Researcher: The target is a dehydrogenase from Gammaproteobacteria: MTSSVICITGASQGIGRGIADYFTELGHCVFNLDVKPSPDSSDTLKSLILDITDDVACNASFAQIGADNGRIDALINCASIFSTLTMKPFWEIESADWDQVINVNLKGTFNTCKSALPWLKQSSMGRIINFSSAVVPMGRPNYLHYVSSKAGIQGLSRAMAREVGDFNITVNAILPGATVTEVPRETVSPEQMKAMIQARCIKRPQEVSDLTGLVGFLCSDEASFITGQSFIVDGGLVVT

The starting design is a 74-residue minibinder: GLSPVQLVNVEELAAHAAAAEELSKNEKVLVTIQVFESKEAKWLIVEITDKKTKKSKVFVFKVDKEEERKRRGQ

Backbone model:
């Protein structure tokens, strides 16, 4: 089994951490890029401090990883701002809060993709997976900055897929529903969670293990003809 | 093709950048040159792509700012 070089942003906690653990358990070489320190480091999971809004720092981090390993096989963009956001009608969202959410979630994803591209081109099967959200097709109110940033990820992923296809790189977006992790949530009340679960086709809480199989598949040889697509994983809350 | 990160001094970085600029005049290749400065280092990344085959090689040069200060006596 050939070990791959996997870069995951936002993998110190939450969904990103679960994906990092999934790939390390499969024997891949995983790099976590996060503003938060990770409690763990090993031969197969290495953490670097990176603010993805800092394009120079992105270039430096990916140049180091790419040069040391000869390539990057997959970039998985999980870093984003959501769990700490306060519900507000759109007319109460401060301009600075809007800018921060767009800057981290959308521009930050652009920065990492751009910085990783020279190294993804060295892979025989480069992969980009960008995390959007099921709130986009749902049209979730009172988080307009967040919904806008995650909608941008879908457009970004489509356009990018067309530009990088000749390099044998696929680009896809995953749109998770509300996922239970160790990270506390201010964004979904217990009442909202119960309502979401009851509206799903699969009526249980979503866990990170509901996402890792798809991520693994999209990074595999078998997914080489799947690109520019968006995949809703929310237990059938949103059906399209 | 990829090379390991090459640790160089400021003069060597400039020489590699100049060589890459000269190579970019060759009509058979596409040369992409990135020069940038992070907190700890100055970087040069050169990607050379054969226009016919579309295959590329990437070269990475790094000046460690702490080592450069020591070398200059600062």
């Amino acid at each position: 089994m050939t070990s791959s070089v996997i870069c995951i942003t936002g993998a110190s906690q939450g969904i990103g951490r679960g994906i990092a653990d999934y790939f390390t358990e499969l024997g891949h070489c995983v790099f976590n890029l996060d503003v938060k320190p990770s409690p763990d480091s090993s031969d197969t999971l290495k953490s670097l401090i990176l603010d993805i809004t800092d394009d120079v720092a992105c270039n430096a981090s990916f140049a180091q990883i790419g040069a040391d390993n000869g390539r990057i096989d997959a970039l998985i963009n999980c870093a984003s701002i959501f769990s700490t956001l306060t519900m507000k009608p759109f007319w109460e969202i401060e301009s600075a809060d809007w800018d921060q959410v767009i800057n981290v979630n959308l521009k930050g994803t652009f920065n990492t993709c751009k910085s990783a591209l020279p190294w993804l081109k060295q892979s025989s099967m480069g992969r980009i997976i960008n995390f959007s959200s099921a709130v986009v097709p749902m049209g979730r109110p009172n988080y307009l900055h967040y919904v806008s940033s995650k909608a941008g990820i879908q457009g970004l992923s489509r356009a990018m897929a067309r530009e990088v296809g000749d390099f044998n790189i696929t680009v896809n977006a995953i749109l998770p529903g509300a996922t239970v992790t160790e990270v506390p949530r201010e964004t979904v009340s217990p009442e909202q969670m119960k309502a979401m679960i009851q509206a799903r086709c699969i009526k249980r809480p979503q866990e990170v293990s509901d996402l890792t199989g798809l991520v693994g598949f999209l990074c595999s040889d078998e997914a080489s003809f799947i690109t520019g697509q968006s995949f809703i994983v929310d237990g059938g809350l949103v059906v399209t | 093709g990829l090379s390991p990160v090459q640790l160089v001094n400021v003069e060597e970085l400039a020489a590699h950048a100049a060589a890459a600029e000269e190579l970019s005049k060759n009509e058979k290749v596409l040369v992409t040159i990135q020069v940038f400065e992070s907190k700890e280092a100055k970087w040069l990344i050169v990607e050379i792509t054969d226009k016919k085959t579309k295959k590329s090689k990437v070269f990475v040069f790094k000046v460690d700012k702490e080592e450069e200060r020591k070398r200059r006596g600062q």

Where do they meet?

Modeller: The binder lays three strands and its N-terminal loop against a mostly helical surface. Binder F36 and W43 cover target N59, A60, A63 and Q64, while binder L2, V5, V58 and V60 gather around target A67, G70 and W119. Binder E47 forms a salt bridge with target K121, and binder S56 and K62 hydrogen-bond to target Q122 and Q64, respectively. All structures and binding effects here are computed, not measured.

Researcher: What does L2V do in the binder's loop?

Modeller: It is predicted to boost binding. Valine keeps leucine's contacts with target G70 and W119 and adds Q122, which binder V58 now meets too. The shorter side chain may let this corner sit more snugly. This mutant becomes the parent sequence.

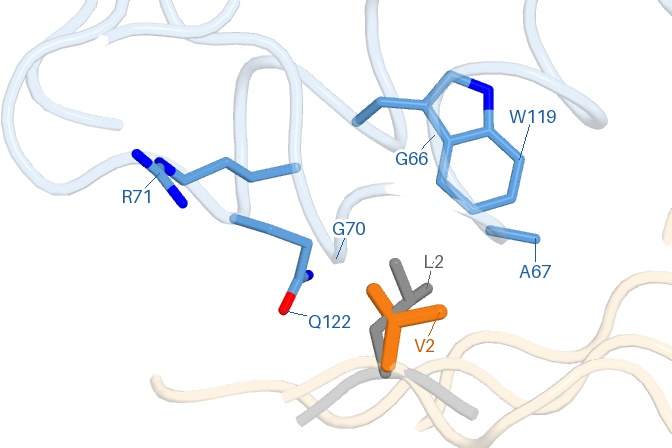
L2V near target G70, W119 and Q122, with the old side chain gray, the new one orange and target residues blue. Here and below, any dashes link polar atoms that lie close in one sampled model; the text goes by what most predictions agree on, which may be fewer bonds.

Researcher: And S38T with T49E, on the first and second strands?

Modeller: Computed binding goes up, and both are carried forward. Binder residue 38 only grazes target V56 and A60 either way. Binder T49 has no stable contact, whereas E49 just reaches target K121, and binder F36 gains target V56. A carboxylate near that lysine plausibly helps, but this pair cannot apportion the credit.

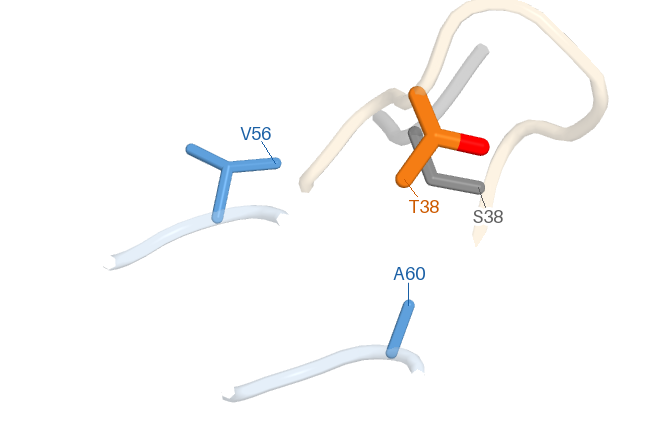
S38T beside target V56 and A60.

Researcher: What about F36S, on the first strand?

Modeller: That mutant is a far poorer predicted binder. The phenylalanine ring lies across target V56, N59 and A60, and with serine the binder cannot be placed reliably. A small hydroxyl group probably cannot replace that broad nonpolar cover.

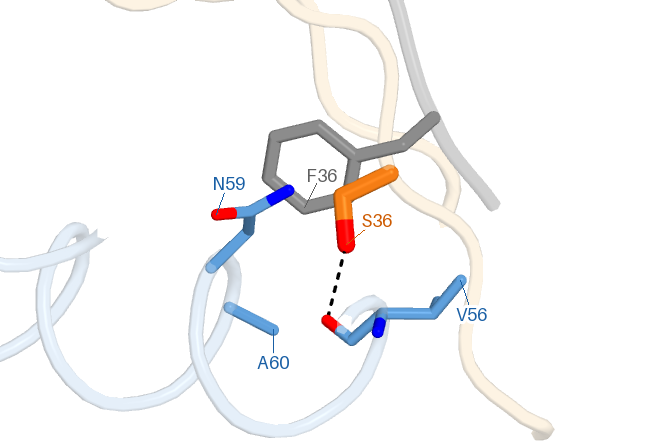
F36S with target V56, N59 and A60.

Researcher: How does V2T fare with S56L, on the third strand?

Modeller: The modelled interface deteriorates sharply. Binder T2 keeps target A67 and G70 but loses W119 and Q122. Binder L56 rests against target K121 and bonds to Q122 through backbone, but lacks serine's hydroxyl. Binder E47 loses its salt bridge to target K121, although it gains P118 and binder V5 gains target Q64 and D68. Either replacement could be responsible.

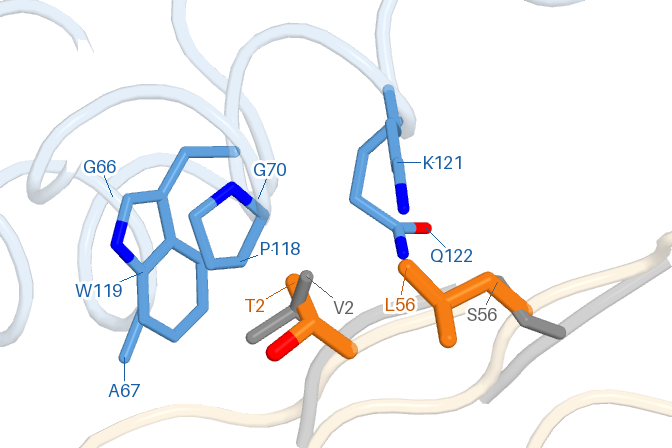
V2T and S56L among target A67, G70, W119, K121 and Q122.

Researcher: Take V58T and V60L, both on the third strand.

Modeller: Computed binding goes down steeply, and no dependable pose emerges. In the parent sequence both valines touch target W119, with binder V58 also meeting target Q122 and binder V60 meeting target A67. Added polarity at one position or added bulk at the other may spoil the fit around the indole ring.

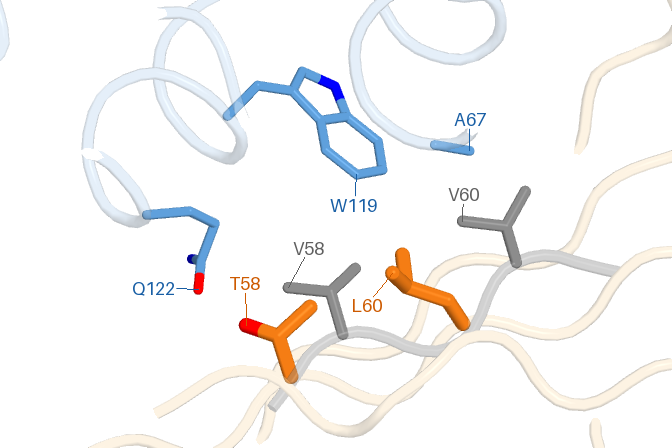
V58T and V60L near target A67, W119 and Q122.

Researcher: What happens with E49K?

Modeller: It is predicted to diminish binding. Glutamate's light contact with target K121 disappears, and binder G1 and V58 lose their contacts with target Q122, though binder T38 settles against target V56. Repulsion between the lysines is a likely cause, consistent with an acid suiting this position.

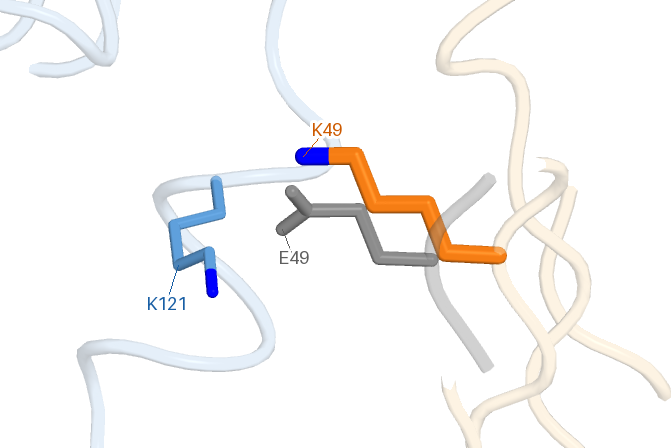
E49K beside target K121.

Researcher: And V2Y together with V60P?

Modeller: This mutant is predicted to bind more weakly. Binder V2 touches target A67, G70, W119 and Q122, but tyrosine keeps only G70. Binder P60 retains target A67 and W119, while binder W43 loses target A60. Tyrosine may be too large, or proline, lacking a backbone NH, may distort the strand.

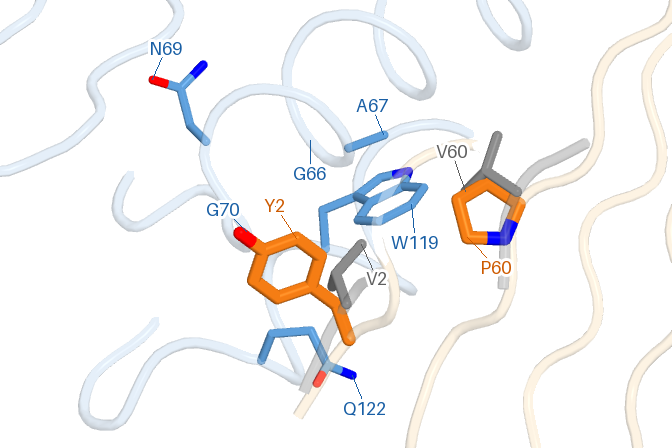
V2Y and V60P around target A67, G70, W119 and Q122.

Researcher: How about S3R in the loop, with F36T?

Modeller: Computed binding goes down a long way. Arginine gives up serine's faint contact with target A67. Binder T36 still touches target N59 and A60 and hydrogen-bonds to the backbone of target V56, and binder I45 gains target A63. Given F36S, I suspect the missing ring, though S3R may contribute.

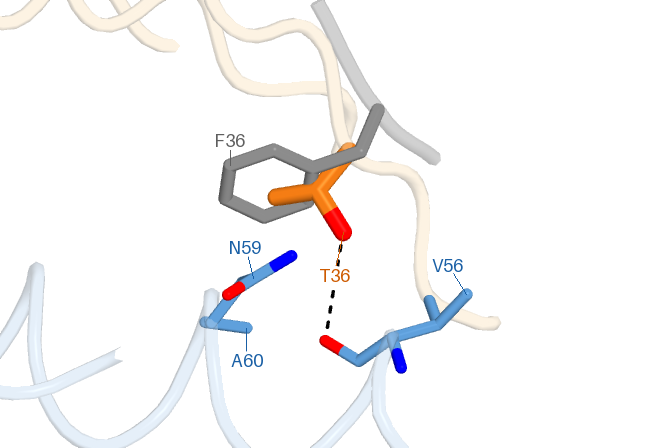
F36T with target V56, N59 and A60.

Researcher: What does I45V do on the second strand?

Modeller: Predicted binding is essentially unchanged. Both side chains lean on target W119, so isoleucine's extra carbon seems to add little. The parent sequence keeps I45.

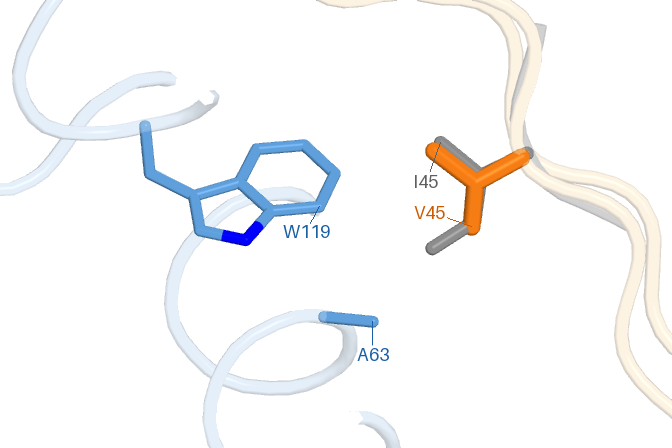
I45V near target A63 and W119.

Researcher: And V2L with V60D?

Modeller: The pair is predicted to diminish binding greatly, leaving no trustworthy pose. Leucine reverses the earlier favorable replacement, while aspartate puts a charge where binder V60 meets target A67 and W119. Burying a carboxylate there is probably costly, but its effect is not isolated.

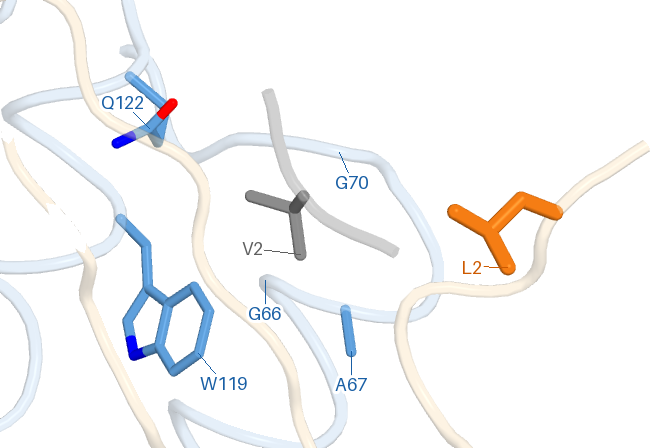
V2L laid onto the earlier design's pose, near target A67, G70, W119 and Q122.

Researcher: What about the neighbors F36Q and E37V?

Modeller: That mutant is predicted to bind much more weakly, and its placement is uncertain. In the parent sequence, binder E37 merely brushes target V56, whereas binder F36 covers target V56, N59 and A60. Trading the ring for a flexible amide is thus the likelier cause.

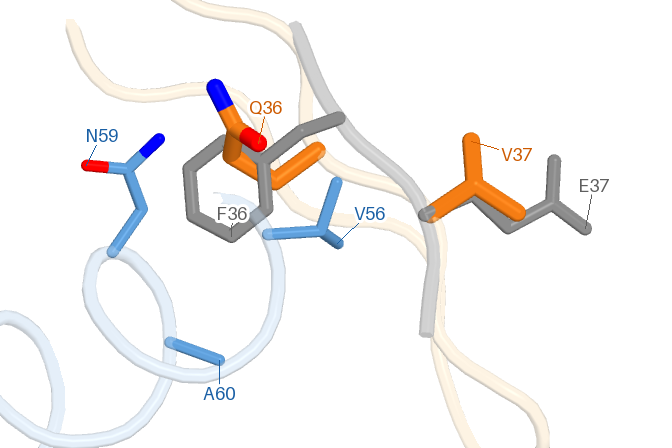
F36Q and E37V by target V56, N59 and A60.

Researcher: Take Q6E in the loop and K70R in the second helix.

Modeller: Computed binding stays about level, and neither is kept. Neither position holds a lasting target contact before or after. Binder K62 loses its hydrogen bond to target Q64, which suggests that bond matters little.

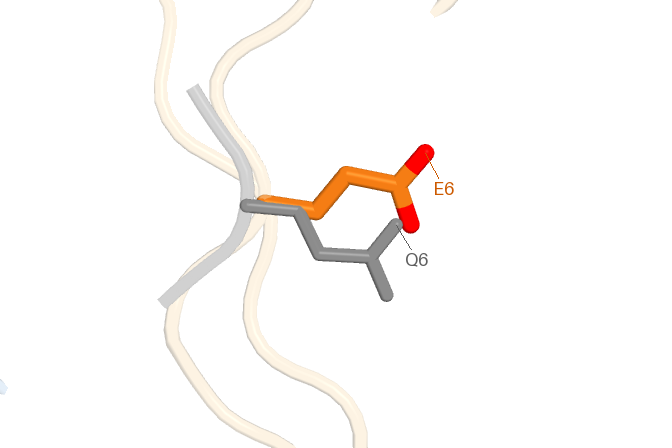
Q6E, with no target residue close enough to draw.

Researcher: How does I45Q fare?

Modeller: It is a better predicted binder and becomes the parent sequence. Glutamine lies against target W119 as isoleucine does, while binder V60 gains target A63 and binder V58 loses target Q122. Since valine makes no real difference here, a longer side chain with a polar tip may suit the spot, but the contacts do not clearly explain the gain.

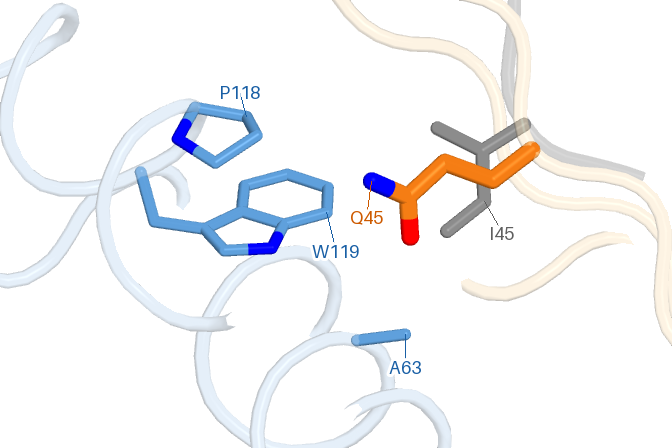
I45Q near target A63, P118 and W119.

Researcher: And V5I, in the loop?

Modeller: The modelled interface improves, so this replacement is kept. In the parent sequence binder V5 rests on target Q64, and isoleucine spans both Q64 and A67, although binder V60 loses target A67. The extra carbon probably lets the loop cover more of the helix.

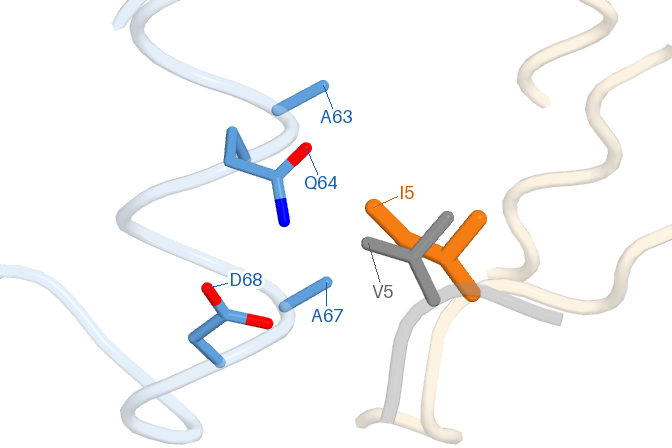
V5I beside target A63, Q64, A67 and D68.

Researcher: What does W43N do on the second strand?

Modeller: It gives a poorer predicted binder. Tryptophan sits against target A60, whereas asparagine finds no consistent partner. Binder F36 also loses target V56, so the indole may both cover the helix and support the nearby ring.

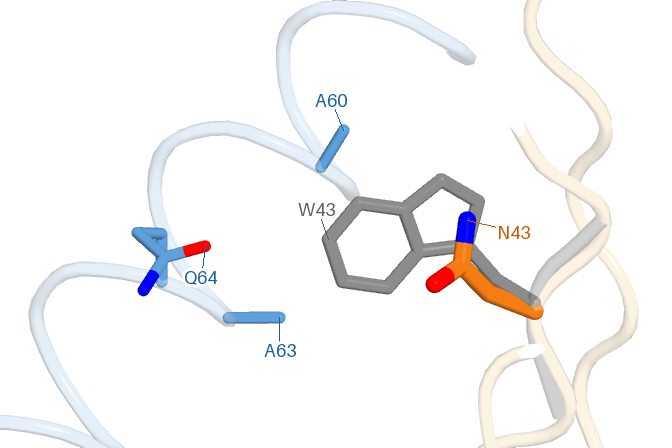
W43N near target A60, A63 and Q64.

Researcher: And F36V?

Modeller: Computed binding goes down sharply. Valine keeps target V56 and N59 but no longer reaches A60. Being nonpolar is apparently not enough, and a need for phenylalanine's size and flat face would fit every mutant at this position.

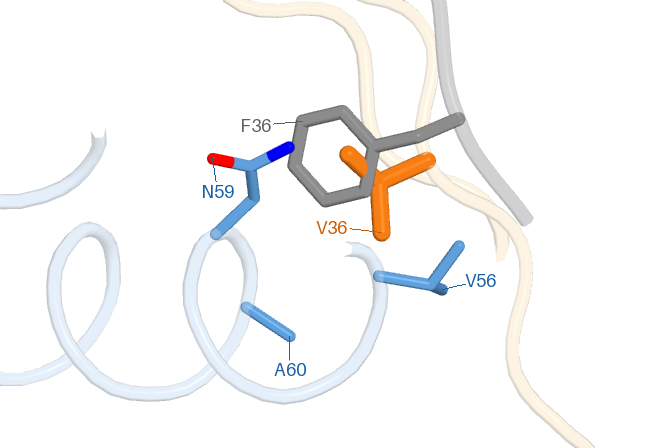
F36V with target V56, N59 and A60.

Researcher: Which design comes out best overall?

Modeller: The one carrying L2V, V5I, S38T, I45Q and T49E. It is predicted to bind far more tightly than the start, with a confidently modelled interface. Its sequence is: GVSPIQLVNVEELAAHAAAAEELSKNEKVLVTIQVFETKEAKWLQVEIEDKKTKKSKVFVFKVDKEEERKRRGQ

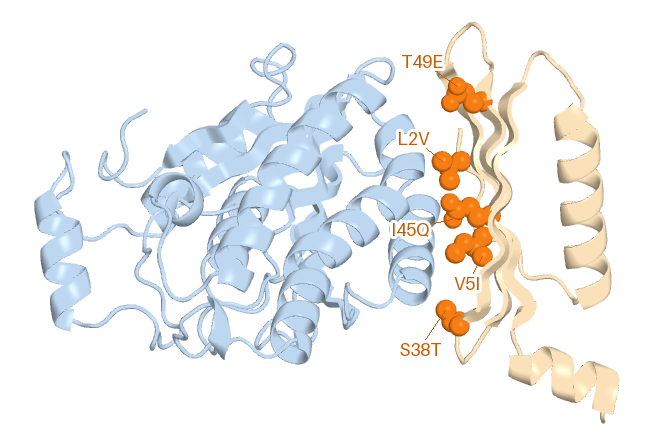
The whole final complex, with the target pale blue, the binder pale orange and side chains that differ from the start as orange spheres.

Researcher: So what does this target want from a binder?

Modeller: The predictions favor aromatic cover over target V56, N59 and A60, supplied by binder F36 with support from W43. In the binder's loop, they favor compact valine at position 2, against target A67, G70, W119 and Q122, and isoleucine at 5, against target Q64 and A67. Target W119 is also met by binder Q45, V58 and V60. At the polar edge, the favored design pairs binder E47 and E49 with target K121 in salt bridges, and binder S56 hydrogen-bonds to target Q122.

The predictions argue against small or polar substitutes for the binder's rings at 36 and 43, and against a positive charge at 49. Less certainly, because the evidence comes mostly from paired replacements, they disfavor bulk or polarity at 2, leucine at 56, threonine at 58, and leucine, proline or aspartate at 60.